# Substitutions in an antibody Fv modelled against an XRE family regulator

The binder covered a largely helical surface of an XRE family transcriptional regulator from Bacteroidota. This surface combined a stretch rich in glutamate, exposed leucine and phenylalanine side chains, and flanking lysines and arginines. All structures and changes in binding described here were computed, and none was measured.

Target sequence, possibly a single domain of the protein: MLMLNKMDFAERLKELRKRKGISQSELAELIEVHFTQVSRYERGETKPNAEAMTKLAKALDTTVDYLMNGTADDVVQDAGLEKELISRFKEVQSLDTEDKKTVLSLMDAYIAKTKIQTLLHAK

Starting Fv: VH: QVQLVQSGSEVKKPGASVKVSCKASGYSFTDSQFSWVRQAPGQGLEWMGWIYVKFGVTKYGNNLQGRVTVTTDTSTATAYMEVRSLTSDDTAVYYCARGELGIGGSEMAVWGQGTLVTVSS VL: DVVMTQSPLSLPVTLGQPASISCRSSQSLVDDDGESGLNWFQQRPGQSPRRLIYKASIRDSGVPDRFSGSGSGTTFTLKISRVEAEDVGIYYCMQDLQMPYTFGQGTKVEIK

Co-folded model of the target and the binder:
Amino acid sequence: MLMLNKMDFAERLKELRKRKGISQSELAELIEVHFTQVSRYERGETKPNAEAMTKLAKALDTTVDYLMNGTADDVVQDAGLEKELISRFKEVQSLDTEDKKTVLSLMDAYIAKTKIQTLLHAK
Amino acid sequence: QVQLVQSGSEVKKPGASVKVSCKASGYSFTDSQFSWVRQAPGQGLEWMGWIYVKFGVTKYGNNLQGRVTVTTDTSTATAYMEVRSLTSDDTAVYYCARGELGIGGSEMAVWGQGTLVTVSS
Amino acid sequence: DVVMTQSPLSLPVTLGQPASISCRSSQSLVDDDGESGLNWFQQRPGQSPRRLIYKASIRDSGVPDRFSGSGSGTTFTLKISRVEAEDVGIYYCMQDLQMPYTFGQGTKVEIK
């Protein structure tokens, strides 16, 4: 994504639910609330308590920290380093040599593609 | 490829309990949700309850809370429904129906063949 | 509970002619994403119900295209463009917006 997008809790919740392909009713069933409560969370009218946050994180395969705070880019950008990228690089380092080379090649290809696209648009 | 095979018909006396099984074939049993629906002779369909297998979350129809229990056994890929304290009003065909959360149109996409439960004295 | 009301309850039809079944809900079935939690089921004589339509208008896999669903909010319609002998049975609408899930009374379709 070329544009940085700061999402609040309500927007992150809705985006994760939609990525999972589940309805507000289905999410409400999993966390044992009425679907209108999920609607209120997604409109920013109320925030879930700790118990509901834990259930939401479990249902959406995410963490309470992400729901509350987002990524390093969404909450703190002035650190100069992206915490998620550093974590992913550490995971890549633990792969075997052949898998590591494959991932690095994919990264190189995307970076090269993006640089070419940037040059074309700068003209 | 997904099939639901239910246990055979049963005859019960008032006050007894019945437990109907619903054997699911196919993959992703833990991602399944199951509803139980009954149909009295010559009558329409009544939703009884629901379970999401992965988390064990259940919900029941308002008229049946306290008498109905739905469960699953992942080792045998089987869903169960038990009705306690039977009366003649519980005589019906009982169906299980399966869906999978996160797939469009997930509710009651696949139905079992039905299990006739007759309650008579 | 959401009350689902079907009409007609009995529908004699002529082979090859269109048929239409109506379903009304006691409250809106539209969610914040604009989708309607309305389903149509067919129950042939002596058989289990079979889902035909979900989200008001989407045909299930393997359902003939002579079946179509329409409507939004509180009013929904199932249409059969050309009735065939195999279409005899009872048709139910059902809402799955909120539990308890609720069915209409059923519409019995039979050949004149």
């Amino acid at each position: 994504m070329l544009m940085l997008n700061k999402m609040d809790f309500a927007e992150r919740l809705k985006e994760l639910r939609k990525r999972k392909g589940i309805s507000q009713s289905e999410l409400a069933e999993l966390i044992e609330v009425h679907f209108t409560q999920v609607s209120r969370y997604e409109r920013g009218e109320t925030k879930p308590n700790a118990e509901a946050m834990t259930k939401l994180a479990k249902a959406l395969d995410t963490t309470v920290d992400y729901l509350m705070n987002g990524t390093a880019d969404d909450v703190v950008q002035d650190a100069g380093l992206e915490k998620e990228l550093i974590s992913r690089f550490k995971e890549v380092q633990s792969l075997d040599t052949e898998d590591k080379k494959t991932v690095l090649s994919l990264m190189d290809a995307y970076i090269a593609k993006t640089k070419i696209q940037t040059l074309l648009h700068a003209k | 490829q997904v099939q639901l095979v239910q246990s055979g018909s049963e005859v019960k006396k008032p006050g007894a309990s019945v437990k109907v099984s619903c054997k699911a074939s196919g993959y992703s049993f833990t991602d399944s949700q199951f509803s139980w629906v009954r149909q009295a002779p010559g009558q329409g369909l009544e939703w009884m309850g629901w379970i999401y297998v992965k988390f064990g979350v259940t919900k029941y129809g308002n008229n049946l809370q306290g008498r109905v229990t739905v469960t699953t056994d992942t080792s045998t890929a089987t869903a169960y429904m038990e009705v306690r304290s039977l009366t003649s009003d519980d005589t019906a065909v009982y169906y299980c129906a399966r869906g999978e959360l996160g797939i469009g149109g997930s509710e009651m996409a696949v139905w079992g063949q039905g299990t006739l439960v007759t309650v008579s004295s | 509970d959401v009350v689902m009301t079907q009409s007609p309850l009995s529908l004699p039809v002529t082979l090859g002619q269109p048929a239409s079944i109506s379903c009304r809900s006691s409250q809106s079935l539209v969610d914040d994403d604009g989708e309607s939690g309305l389903n149509w089921f067919q129950q042939r004589p002596g058989q289990s119900p079979r889902r035909l339509i979900y989200k008001a208008s989407i045909r299930d896999s393997g359902v003939p295209d002579r079946f179509s669903g329409s409507g939004s909010g509180t009013t929904f319609t199932l249409k059969i463009s050309r009735v065939e002998a195999e279409d005899v049975g009872i048709y139910y609408c059902m809402q799955d917006l909120q539990m308890p899930y609720t069915f209409g009374q059923g519409t019995k379709v039979e050949i004149k």

Residues are numbered sequentially along each chain, not by an antibody scheme. Binder residues carry the prefix VH or VL.

In the starting model, CDR-H2 lay against target E29, L30, E32, K58 and A59, and CDR-H3 against target E26 and L30. CDR-L3 met target S25, E29, H34 and F35, while aspartates in CDR-L1 paired with target R17, K18 and R43. Each trial made one substitution in the current lead, the highest-ranked design at that point, and was compared with it.

## Trial 1: VH V57R

With VH V57R, the design ranked lower than the starting Fv. The valine, in CDR-H2, had rested against target E32 in a loop. Arginine might have been expected to pair with that glutamate, but the variant could not be placed reliably on the target. Its long, charged side chain may have fitted poorly where a compact one had sat.

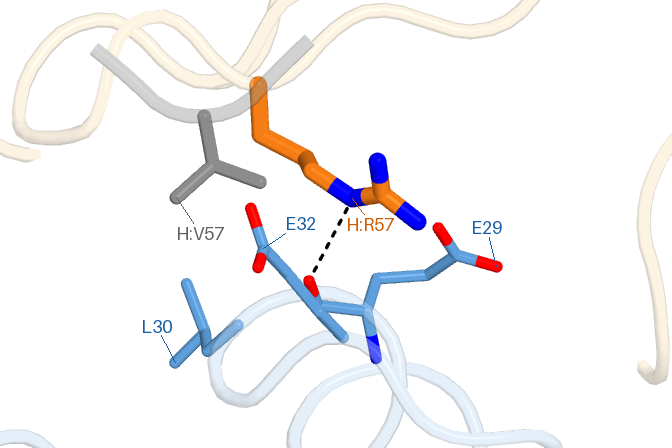
VH V57R near target E29, L30 and E32, with the old side chain in gray, the new one in orange and target residues in blue. Throughout, dashed lines are the polar contacts of just the one model drawn; the discussion ignores those that don't recur across predictions.

## Trial 2: VL D31G

VL D31G reduced predicted binding. This CDR-L1 aspartate had only grazed target S23, and the glycine variant gave no dependable binding geometry. So faint a contact did not explain the result, although glycine may have loosened the loop that presented VL D32 and D33 to the target's basic residues.

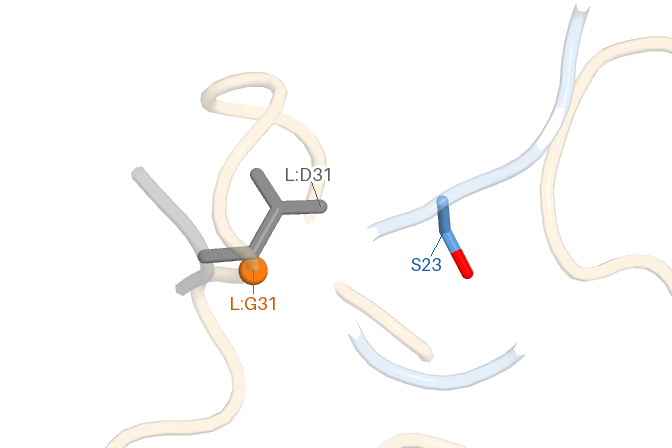
VL D31G beside target S23, with the variant superposed on the earlier design's pose.

## Trial 3: VL D96N

The substitution VL D96N improved the modelled interface and was carried forward. The CDR-L3 aspartate had made marginal contact with target S25, whereas asparagine engaged it through a backbone hydrogen bond. Elsewhere, VH Y52 gained a hydrogen bond and close packing with target E29, and VL Q98 settled against target H34. A neutral amide of similar size plausibly let the Fv seat better against this acidic helix.

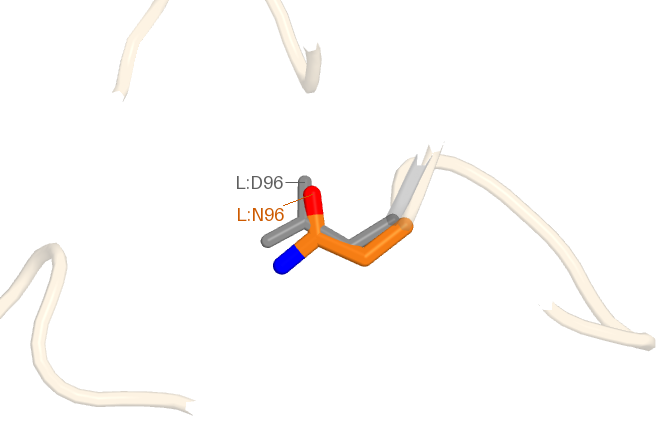
VL D96N, with the old binder superposed on the new pose and no target residue near enough to be drawn.

## Trial 4: VH G104P

Predicted binding was greatly improved by VH G104P, and the variant became the current lead. The CDR-H3 glycine had brushed target G21 and T97, while the proline ring lay against G21 in a target loop. Because a glycine leaves the target backbone exposed, there was room for such a ring. Proline may also have stiffened the glycine-rich CDR-H3 in a shape suited to the site.

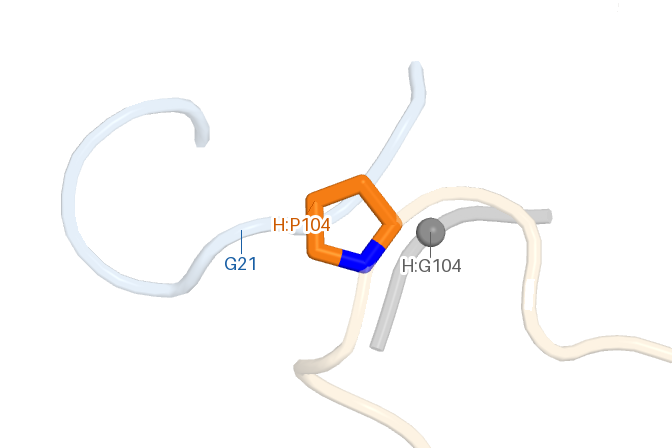
VH G104P beside target G21.

## Trial 5: VH V57R

VH V57R, now made in the lead carrying VL D96N and VH G104P, ranked far lower. Valine had again been in contact with target E32, and again the arginine variant had no trustworthy placement. The agreement between backgrounds suggested that a nearby acid was not enough to make this position suitable for arginine.

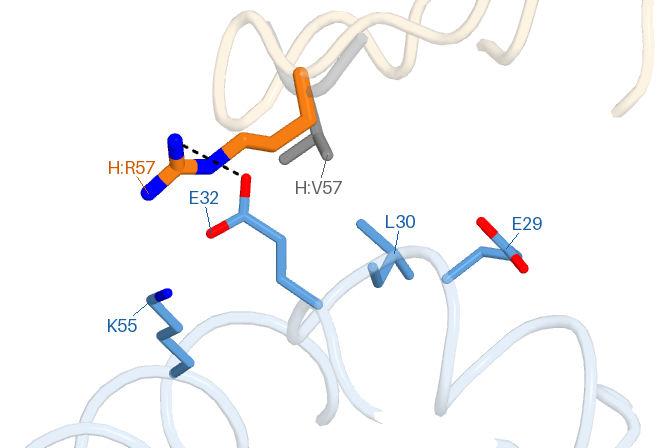
VH V57R near target E29, L30, E32 and K55.

## Trial 6: VL N96S

The modelled interface deteriorated sharply with VL N96S. Serine preserved the backbone hydrogen bond with target S25, but VL Q98 lost its packing against target F35. VH E107 also no longer lay close to target E29, a change that should have eased repulsion, so the contacts explained the outcome only in part. Since both aspartate and serine ranked below asparagine, the position appeared to need the size or hydrogen-bonding pattern of the amide as well as neutrality.

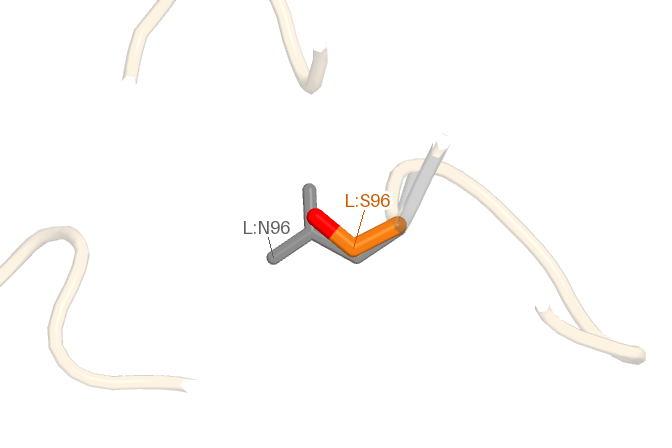
VL N96S, with no target residue within drawing distance.

## Trial 7: VL Y101T

VL Y101T was predicted to be harmful. The CDR-L3 tyrosine had lain against target E29 and hydrogen-bonded to it, whereas threonine made no persistent contact with the target. Threonine also bears a hydroxyl, but was probably too short to deliver it to the glutamate.

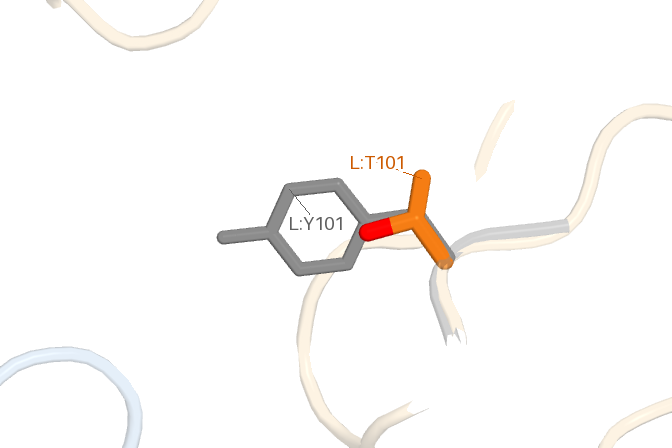
VL Y101T, with the old binder superposed on the new pose and no target residue close enough to show.

## Trial 8: VH E107V

The VH E107V variant ranked higher and became the current lead. The CDR-H3 glutamate had sat close to the like charges of target E26 and E29. Valine made only a glancing contact with E26, so the gain most likely came from relief of repulsion rather than from new packing.

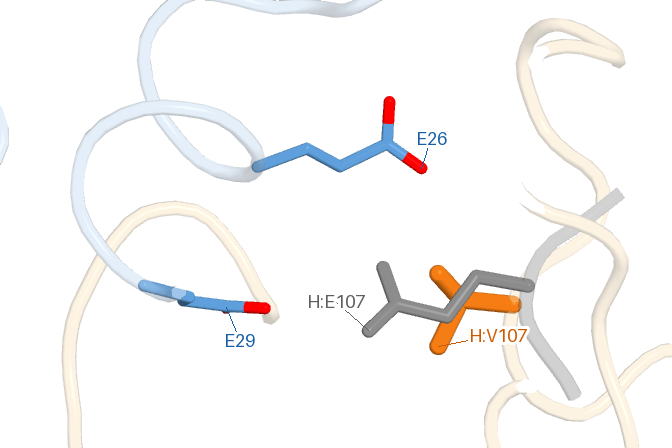
VH E107V near target E26 and E29.

## Trial 9: VH Y52F

VH Y52F strongly reduced predicted binding. The CDR-H2 tyrosine had hydrogen-bonded to target E29 while resting against E29 and L30. Phenylalanine, lacking the hydroxyl, lost that bond and lay against target E26 and L30 instead.

The surrounding contacts shifted too. VH V57 left target E32, VH L101 left target E26, and VL D32 lost its backbone hydrogen bond with target Q24. New contacts from VH K59 to target E29 and a salt bridge from VL D33 to target K14 did not compensate. The hydroxyl thus seemed to help hold the whole Fv in register.

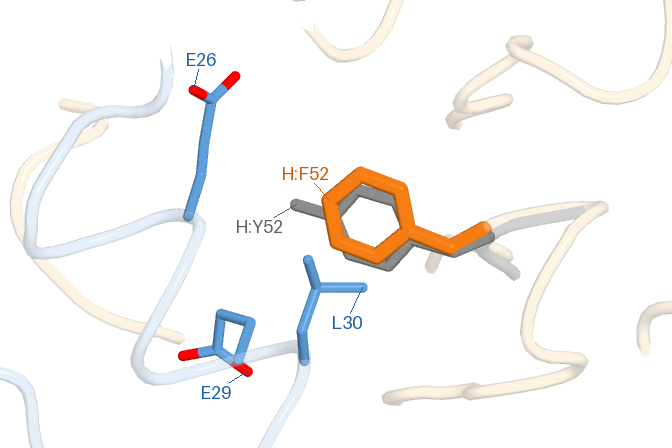
VH Y52F among target E26, E29 and L30.

## Trial 10: VH L101I

Predicted binding was essentially unchanged by VH L101I, and the current lead was retained. The CDR-H3 leucine had nestled against target I22, E26 and L30, while isoleucine only skimmed I22. The contacts did not explain why this loss cost so little, though the position may have tolerated either aliphatic shape.

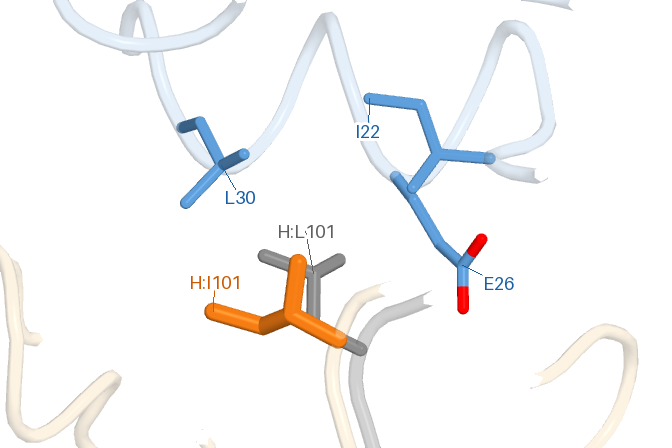
VH L101I near target I22, E26 and L30.

## Trial 11: VH Y52V

VH Y52V was predicted to be very harmful. Valine removed both the hydroxyl that bonded to target E29 and the ring that covered E29 and L30, and the complex could not be modelled with confidence. Together with the phenylalanine result, this suggested that hydrophobicity alone was insufficient here.

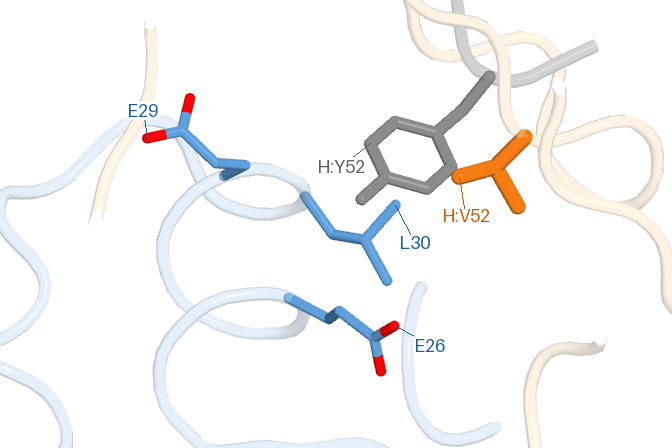
VH Y52V near target E26, E29 and L30.

## Trial 12: VL D32N

Under VL D32N, the modelled interface deteriorated. The CDR-L1 aspartate had formed a salt bridge with target R43 and hydrogen bonds with target Q24 and S39. Asparagine kept a hydrogen bond and packing with Q24, lost the backbone bond to it, and traded R43 and S39 for packing against target F35 and a bond to its backbone.

Across the interface, VH F55, V57 and L101 lost contact with target K58, E32 and I22, respectively, although VH V57 reached target L30 and VH G102 gained a backbone hydrogen bond with target E26. The negative charge probably anchored CDR-L1 at this basic part of the site.

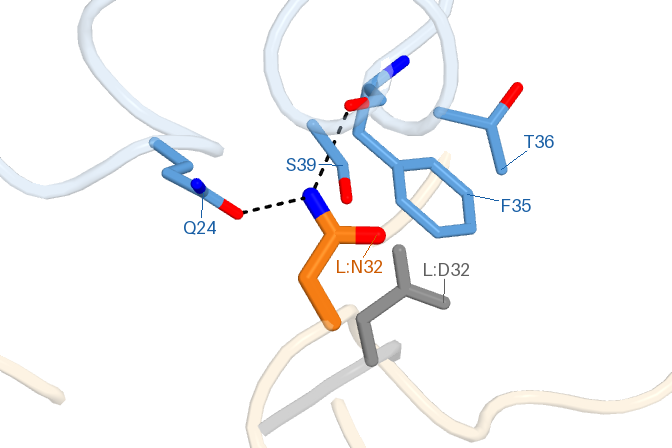
VL D32N near target Q24, F35, T36 and S39, with the old binder superposed on the new pose.

## Trial 13: VL Q98R

VL Q98R ranked below the current lead. The CDR-L3 glutamine had hydrogen-bonded to target H34 and fitted against H34 and F35, whereas arginine only lightly contacted target F35 and T36. VL D31 gained contact with F35, but VL L97 lost its backbone hydrogen bond with target S25. The longer, charged side chain appeared to suit this aromatic patch less well than the amide.

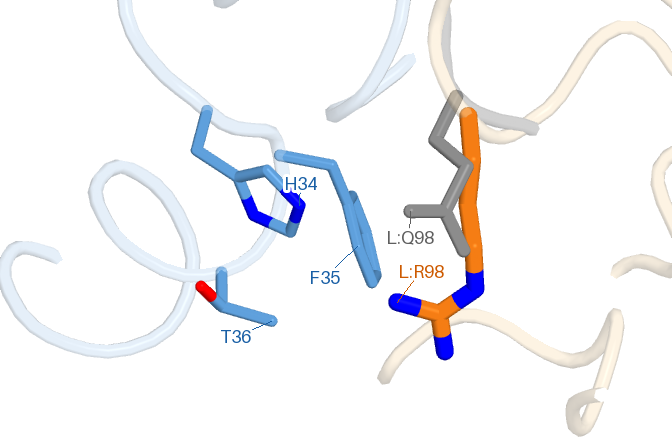
VL Q98R near target H34, F35 and T36, with the old binder superposed on the new pose.

## Trial 14: VL D31E

Predicted binding was reduced with VL D31E. Contact at this position remained tenuous, moving from target Q24 to S25. However, the backbone hydrogen bonds of VL D32 with target Q24 and of VL N96 with target S25 disappeared, as did the salt bridge from VL D33 to target K18. As neither glycine nor glutamate matched aspartate, its short side chain may have served mainly to organize CDR-L1.

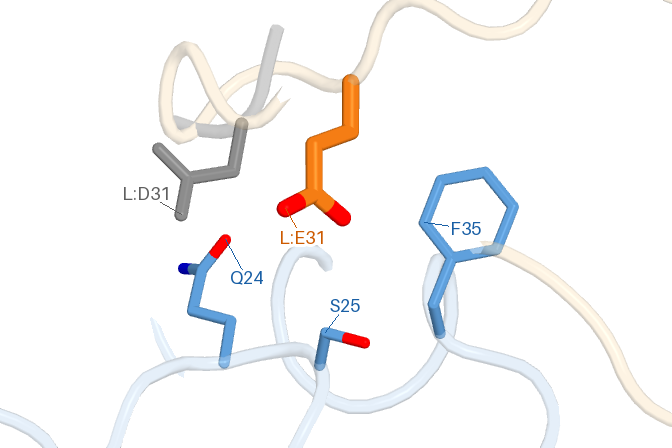
VL D31E near target Q24, S25 and F35.

## The final design

The best design overall was the lead from trial 8, carrying VH G104P/E107V and VL D96N. It ranked far higher than the starting Fv, and its interface was predicted with confidence.

Final Fv: VH: QVQLVQSGSEVKKPGASVKVSCKASGYSFTDSQFSWVRQAPGQGLEWMGWIYVKFGVTKYGNNLQGRVTVTTDTSTATAYMEVRSLTSDDTAVYYCARGELGIPGSVMAVWGQGTLVTVSS VL: DVVMTQSPLSLPVTLGQPASISCRSSQSLVDDDGESGLNWFQQRPGQSPRRLIYKASIRDSGVPDRFSGSGSGTTFTLKISRVEAEDVGIYYCMQNLQMPYTFGQGTKVEIK

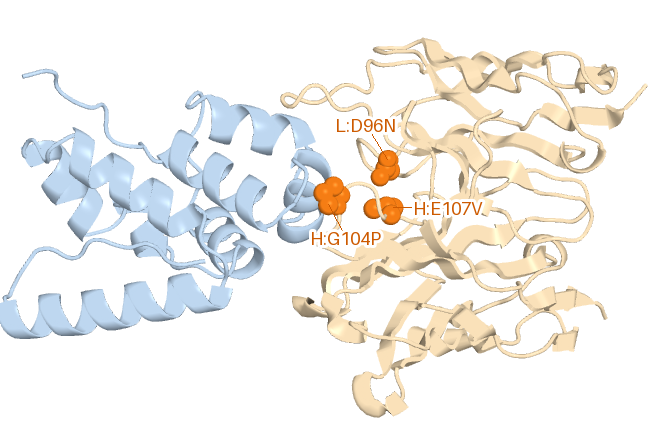
The whole final complex, with the target in pale blue, the binder in pale orange and side chains that differ from the start as orange spheres.

## What the predictions favored for this target

The predictions favored tyrosines at VH 52 and VL 101, long enough to lie against target E29 and hydrogen-bond to it. Near this acidic helix they preferred neutral residues to acids, namely valine at VH 107 and specifically asparagine at VL 96. Proline at VH 104 brought the largest predicted gain, perhaps through loop shape, since it was not among the main contacts of the final model.

At the basic part of the site, the models favored keeping aspartate at VL 32, facing target R43, and at the adjacent VL 31. Glutamine at VL 98 suited target H34 and F35, compact valine suited VH 57, and VH 101 accepted leucine or isoleucine. VH W50 and F55 and VL D33, L97 and M99 also carried the interface but were not varied.

The changes predicted to weaken binding, and so best avoided, were arginine at VH 57 or VL 98, loss of either tyrosine's hydroxyl or reach, serine at VL 96, neutralization of VL D32, and glycine or glutamate at VL 31.